A tyrosine set among helical aspartates and glutamates distinguishes this site on the target, a stress-response A/B barrel domain-containing protein from Kwoniella. The binder is a nanobody, numbered sequentially rather than by an antibody scheme. All structures and binding outcomes described here are computed predictions, not measurements.

Target sequence: MVVYHIVAFKTKSAAGLEPLRQGFLALPEKCLHPKTGKPYITIARGGKQISSEGKDRGMQVCFVMEFENEDDLAYYIDEDPVHEKFKKQAGGEWDVLDVVAMDFNQGVY

Starting nanobody: EVQLVESGGGLVQAGGSLRLSCAASGFKLHISVMGWYRQAPGKQRVVVASIGVYGSTKYSNSVKGRFTISRDNAKNTVYLQMNSLKPEDTAVYYCAKITSRWKGPGFETKIYWGQGTQVTVSS

Predicted structure:
């Protein structure tokens, strides 16, 4: 069952936003399935937070990824070395201060 | 809540075998990174073996070739088959669920532990 992975970031300064965006959107190309050697993130999209409703909690950018199944998401979260490097860069070089992450299946409540 | 219950420990003579079991509940075993750790008296708890989401395994050098980690997703159980046991293998063995989680601006490894099971290898 397809899994949607939603993540929003807050950075200390605007200088961290551009490399964060570039790094995140490069993940679908760089993250490879360990059995097939092929990309396994099926969709990655994102944009700046533009809601005027006052409920963004200080998050500045939001991304959505899609995985074919929860096994691929679990590998991405817990094992993928490219994703691990991205997380270290986000918390270090790019000054990420906070993250919100949510996962769901379409139509499952 | 994550629950891990180890069993199968005991006293065994050097050269013998034991199979440890870890009954898992409160999470989806088949999409989890799982491991076995051990702690000898007066020493730090150290990794012995781990098994990834897709079934890849890793072993410490001290047990490679003698121990095998496996998982039965239908039974929600993780195993450690321990062969050619040595007195140096004497320890409390812990089942572990290993996960990555965000911690503020970065990430951390969070490990959920079972209660442990004693393995004693006599000479």
């Amino acid at each position: 069952m397809v899994v949607y992975h939603i993540v929003a970031f807050k950075t200390k300064s605007a200088a961290g936003l551009e490399p964060l965006r570039q790094g995140f959107l490069a993940l679908p190309e760089k993250c490879l399935h360990p059995k097939t050697g092929k990309p396994y993130i099926t969709i990655a999209r994102g944009g700046k937070q533009i809601s005027s409703e006052g409920k963004d909690r200080g998050m500045q950018v939001c991304f959505v990824m899609e995985f074919e199944n929860e096994d691929d998401l679990a590998y991405y979260i817990d094992e993928d070395p490219v994703h691990e490097k991205f997380k270290k860069q986000a918390g270090g070089e790019w000054d990420v201060l906070d993250v919100v992450a949510m996962d769901f299946n379409q139509g499952v409540y | 809540e994550v629950q891990l219950v180890e069993s199968g420990g005991g006293l065994v003579q050097a050269g013998g075998s034991l199979r440890l079991s870890c009954a898992a509940s409160g999470f989806k075993l088949h999409i989890s990174v799982m491991g076995w750790y051990r702690q000898a008296p007066g020493k730090q708890r150290v990794v012995v073996a781990s098994i990834g989401v897709y079934g890849s395994t890793k072993y410490s050098n001290s047990v490679k070739g003698r121990f095998t980690i496996s998982r039965d997703n239908a039974k929600n159980t993780v195993y450690l088959q321990m062969n050619s046991l040595k007195p140096e293998d004497t320890a409390v063995y812990y089942c572990a669920k290993i996960t990555s989680r965000w911690k503020g601006p970065g990430f951390e490894t969070k490990i959920y532990w079972g209660q442990g099971t004693q393995v004693t290898v006599s000479s």

Initially, the binder's CDR1 and CDR2 meet the target's acidic stretch from E70 to E79, with binder Y54 lying between target Y75 and the H33–K35 loop. CDR3 hydrogen-bonds to target D78 and K87 and reaches strand residues F9, L97 and V99. Each mutant is compared with the template, the best design up to that point.

In the P105I mutant, predicted binding is weaker than in the template. Proline and isoleucine at this CDR3 position both rest against target L97, so the contacts do not explain the loss. Proline's constraint on the backbone may help shape the loop.

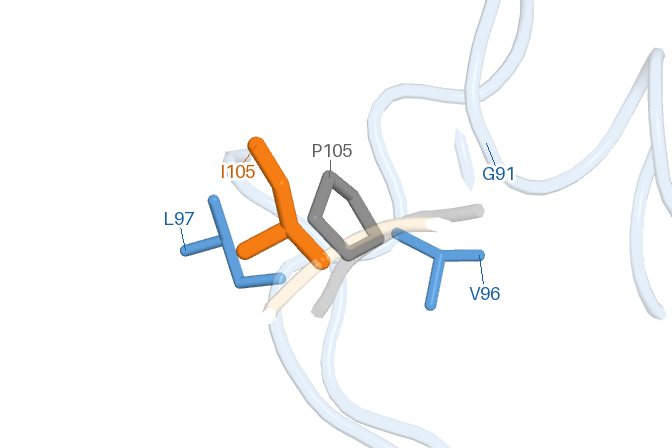
P105I beside target G91, V96 and L97, with the old side chain gray, the new one orange and target residues blue. In every panel, a dashed line is a polar contact in that particular model; the text follows the consensus of the predictions, so the two can differ.

In silico, S100A with P105L should lower affinity sharply. In the template, CDR3 residue S100 hydrogen-bonds to target K87 and, through its backbone, to D78, while P105 meets target L97. The mutant cannot be placed reliably on the target, and this comparison alone does not separate the substitutions.

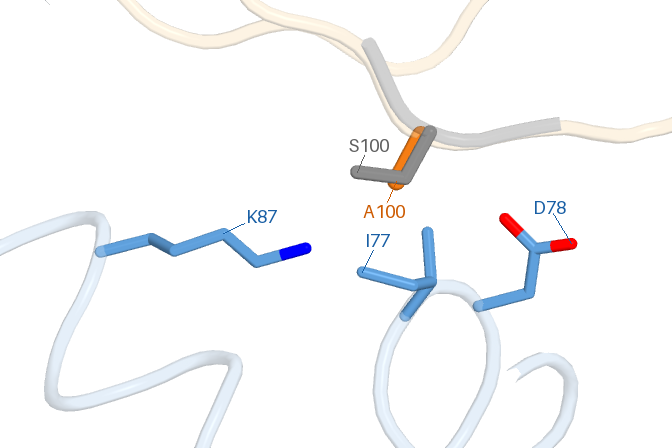
S100A with target I77, D78 and K87.

With V33I in place, the modelled binder appears to underperform the template. The larger CDR1 side chain touches target D78 as well as E79, but binder Y54 no longer leans on target K35, nor P105 on target L97. Extra hydrocarbon beside these carboxylates may nudge the binder out of position.

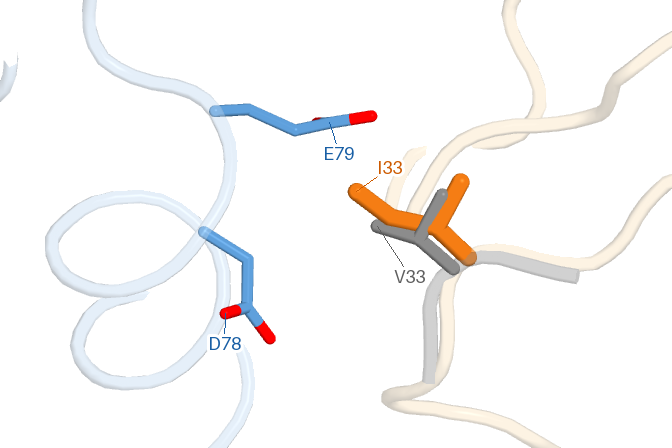
V33I beside target D78 and E79.

The predicted effect of W102K on binding is strongly unfavorable. The CDR3 tryptophan lies against target F9, K87 and V99, whereas the lysine mutant has no dependable docked structure. A flexible, charged chain probably covers this largely nonpolar patch poorly and may be repelled by K87.

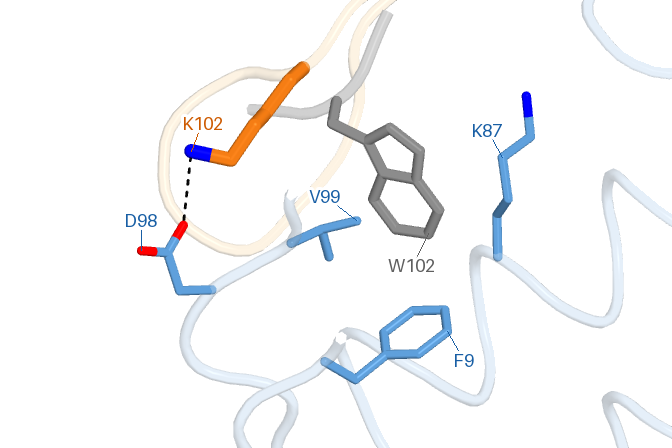
W102K among target F9, K87, D98 and V99.

Computationally, the binder carrying S100N binds comparably to the template. Asparagine keeps the backbone hydrogen bond to target D78 but gives up the bond to K87, and neighboring T99 loses its own bond to D78. The lost bonds seem dispensable here, or are compensated in some way.

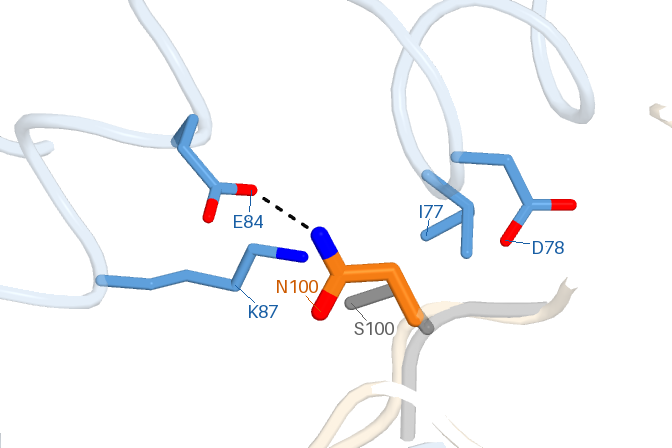
S100N with target I77, D78, E84 and K87.

The P105L mutant is predicted to bind less strongly. Like isoleucine, leucine preserves contact with target L97, again suggesting that proline matters for loop shape. The loss is milder than with S100A alongside it, so alanine apparently adds a cost in that pairing.

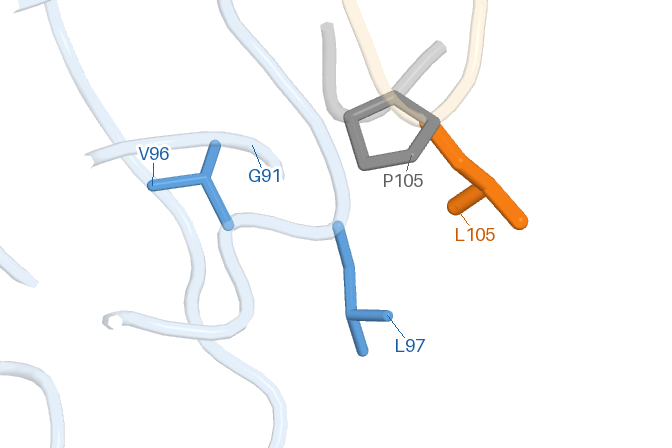
P105L beside target G91, V96 and L97.

In the H30R mutant, the computed association is stronger than in the template. Histidine at this CDR1 position only grazes target E70 and D71, whereas arginine forms salt bridges with them. Its length and positive charge plausibly suit this acidic end of the helix. H30R is carried forward.

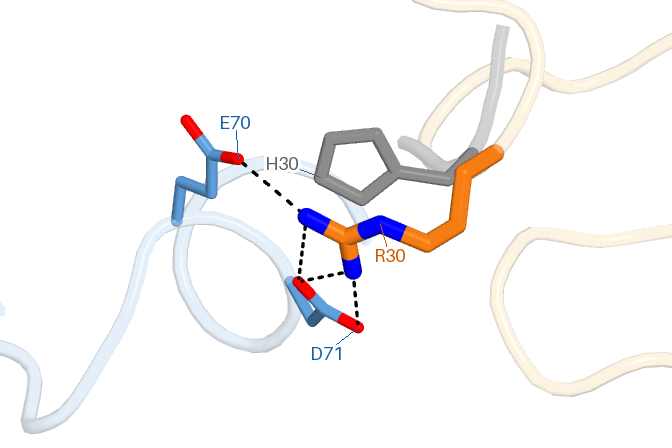
H30R with target E70 and D71.

In silico, R30Q should lower affinity for the target. Glutamine hydrogen-bonds to target D71 but cannot reproduce the salt bridges with E70 and D71. This suggests that charge matters beyond polarity alone, and arginine stays.

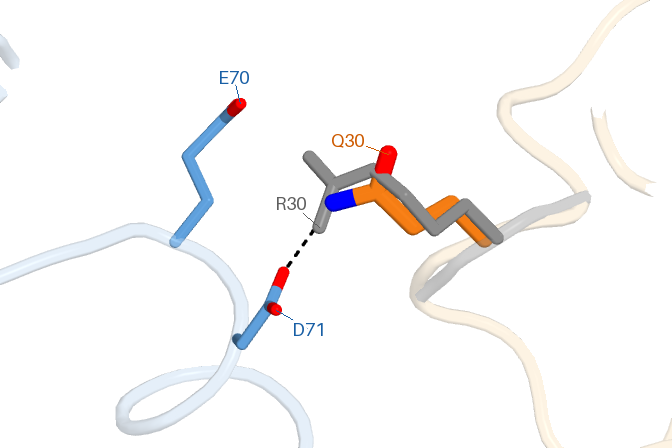
R30Q with target E70 and D71.

With Y54D in place, the binder is predicted to fall far short of the template. The CDR2 tyrosine nestles against target H33, P34, K35, D71 and Y75 and hydrogen-bonds to H33 and D72. The mutant yields no trustworthy pose, plausibly because aspartate removes the ring and brings negative charge near D71 and D72.

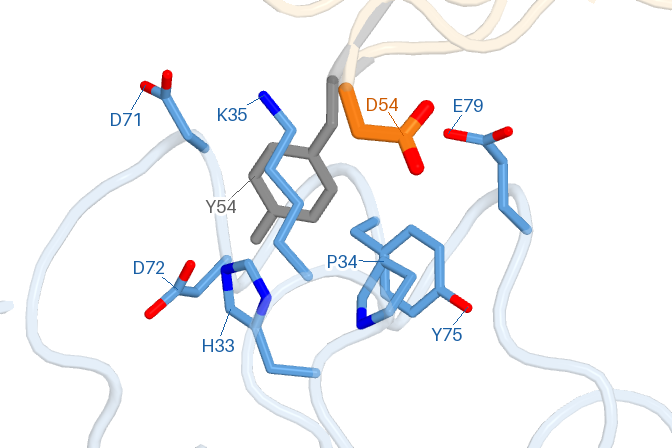
Y54D, laid onto the earlier design's pose, among target H33, P34, K35, D71, D72 and Y75.

For V33K with G104F, the computed effect on binding is favorable. In CDR1, lysine retains valine's contact with target E79, offering a complementary charge but no modelled salt bridge. In CDR3, phenylalanine spreads over target V96, L97, D98 and V99, a surface glycine scarcely reaches. Binder F107 also picks up target E84, while P105 leaves L97. Better cover of the strand is a plausible explanation, but neither substitution is tested alone. Both enter the template.

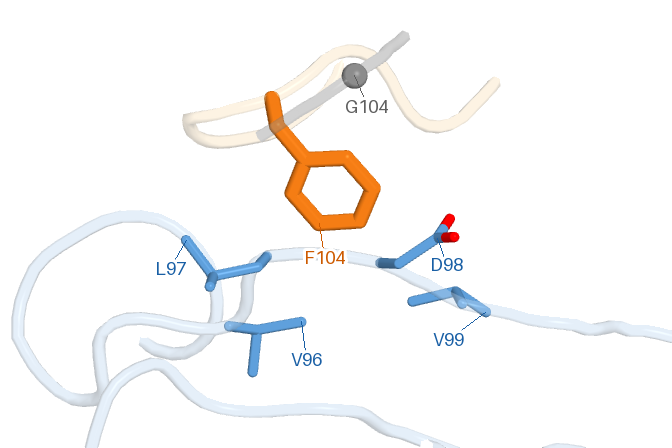
G104F, with the old binder laid onto the new pose, beside target V96, L97, D98 and V99.

In the Y54A mutant, predicted binding is far weaker than in the template. Alanine keeps contact with target K35, including the backbone hydrogen bond, but loses H33, P34, D71, D72 and Y75. Since no charge is introduced, removing the phenolic ring seems sufficient for a large loss.

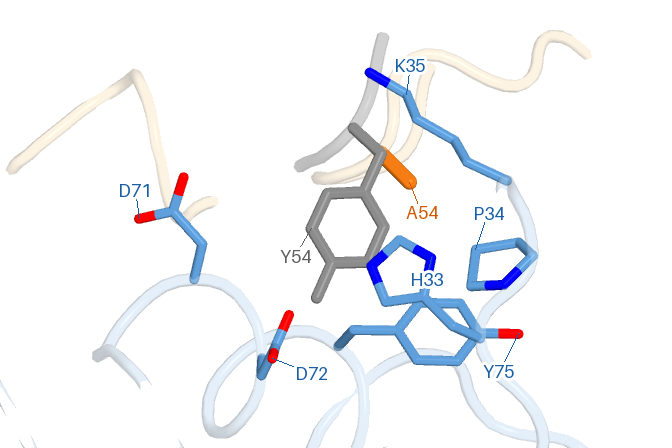
Y54A among target H33, P34, K35, D71, D72 and Y75.

In silico, Y54T should reduce affinity. Threonine, like alanine, retains only the interactions with target K35, although binder V53 now also presses against target E79. That added contact may help explain the milder penalty, but it does not make up for the tyrosine.

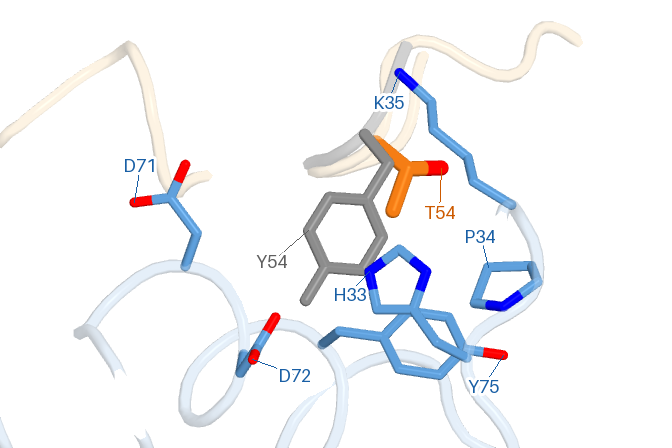
Y54T among target H33, P34, K35, D71, D72 and Y75.

With T99S in place, the modelled binder appears to match the template. In this comparison, either CDR3 residue merely brushes target D78. Serine preserves the hydroxyl, and threonine's methyl group seems to contribute little.

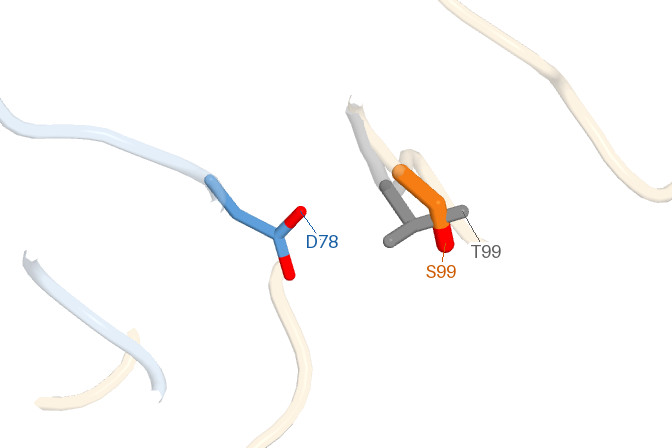
T99S beside target D78.

The predicted effect of F107W on binding is favorable. The CDR3 phenylalanine lies along target E84, K87 and K88, whereas tryptophan keeps K87 and reaches F9, A90 and V99. Binder W102 shifts from target F9 and K87 toward V96 and D98, and K33 loses contact with target E79. The larger ring probably lets the loop cover the nonpolar surface more effectively. F107W is carried forward.

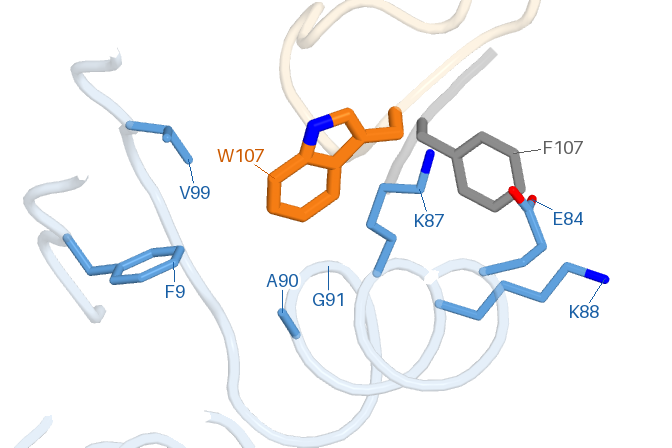
F107W among target F9, E84, K87, K88, A90 and V99.

Computationally, the binder carrying G52H and T99K binds much less well than the template. In CDR2, histidine hydrogen-bonds to target E79, which glycine hardly contacts. In CDR3, lysine replaces a hydrogen bond to target D78 with a salt bridge. However, binder Y54 loses its bond to the target D72 backbone, and W102 trades target V96 and D98 for F9. Added bulk may unsettle the wider interface, though the blame cannot be apportioned.

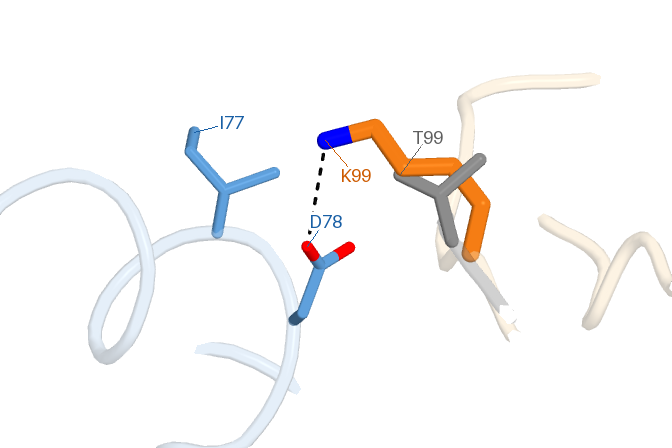
T99K beside target I77 and D78.

The mutant combining Y54V and W107F is expected to bind far less strongly. Valine meets target P34 and K35 but lacks tyrosine's contacts with H33 and the helix. Phenylalanine returns to target E84, K87 and K88, and binder W102 moves back toward F9 and K87. The earlier single substitutions suggest a cost at both positions, although valine itself is not isolated.

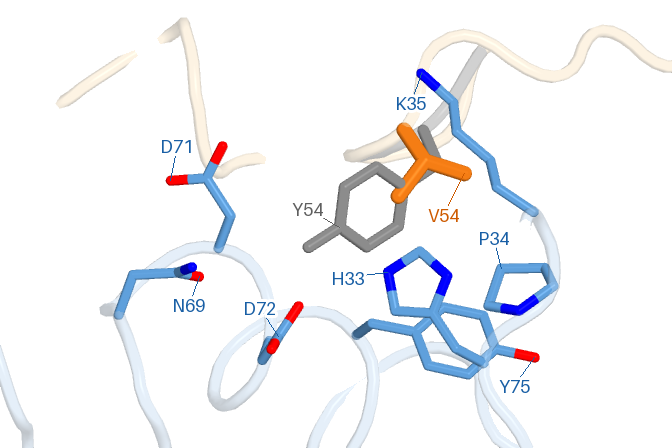
Y54V among target H33, P34, K35, D71, D72 and Y75.

In the S100W mutant, modelled binding is weaker than in the template. Tryptophan keeps the backbone bond to target D78 and lies against D78, E84, K87 and K88, but loses the hydrogen bond to K87. Because asparagine loses that bond without penalty in an earlier template, the likelier problem is a bulky ring among charged residues.

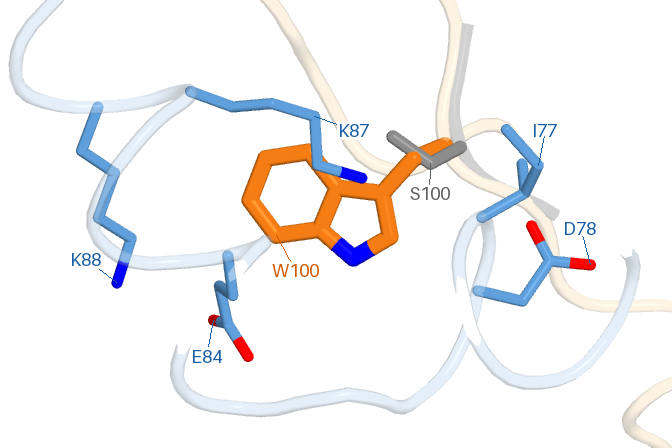
S100W with target I77, D78, E84, K87 and K88.

In silico, G52N should lower affinity greatly. Asparagine gains a hydrogen bond to target E79, and binder K33 and V53 gain contacts with E79 and Y75, respectively. Yet binder Y54 loses its bonds to target H33 and the D72 backbone, along with its contact with K35. As in the mutant containing G52H, a side chain here seems to disturb the nearby tyrosine.

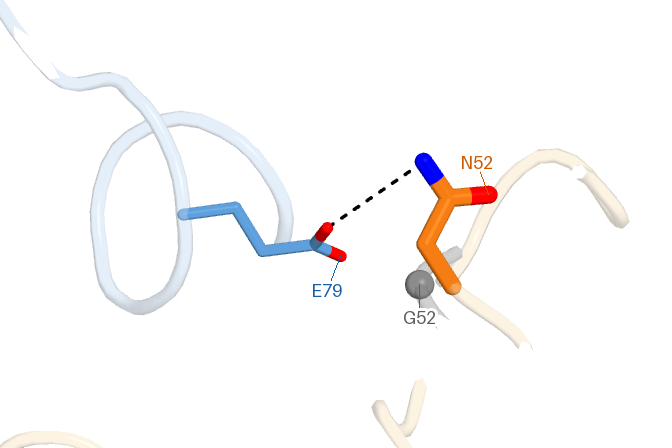
G52N beside target E79.

The best design of the series carries H30R, V33K, G104F and F107W. It is predicted to bind far better than the starting nanobody, and its interface is modelled with confidence.

Final nanobody: EVQLVESGGGLVQAGGSLRLSCAASGFKLRISKMGWYRQAPGKQRVVVASIGVYGSTKYSNSVKGRFTISRDNAKNTVYLQMNSLKPEDTAVYYCAKITSRWKFPGWETKIYWGQGTQVTVSS

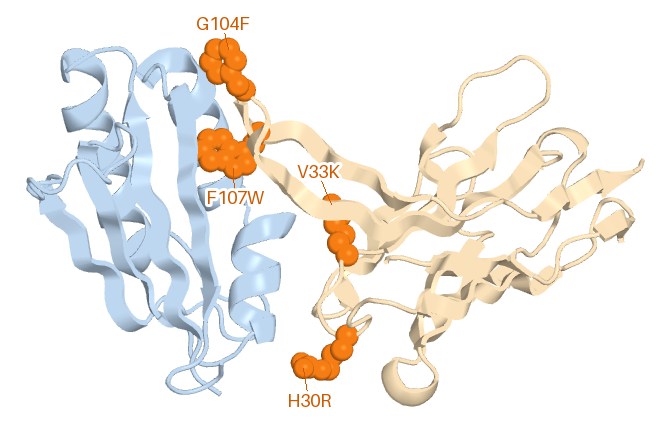
The whole final complex, with the target pale blue, the binder pale orange and side chains that differ from the start as orange spheres.

The predictions favor a binder that meets the target's acidic helix with positive charge and its strands with aromatic rings. In CDR1, K28 pairs with target E70 and R30 with E70 and D71, while I31 rests alongside. In CDR2, V53 lies against the helix, and position 54 favors tyrosine, whose ring and hydroxyl can span the gap to the target's H33–K35 loop. In CDR3, W102 covers target V96 through V99, F104 meets L97, and W107 reaches F9, K87, A90 and V99. The support for F104 is shared with K33, which makes no contact in the final model. Small polar residues suit binder positions 99 and 100, beside target D78.

The predictions disfavor smaller replacements for binder Y54, lysine at 102, tryptophan at 100, isoleucine at 33 and a neutral residue at 30. They also favor retaining G52 and P105, probably for the room and loop shape these provide. An added local contact does not appear worthwhile when it disturbs the aromatic residues that carry the modelled interface.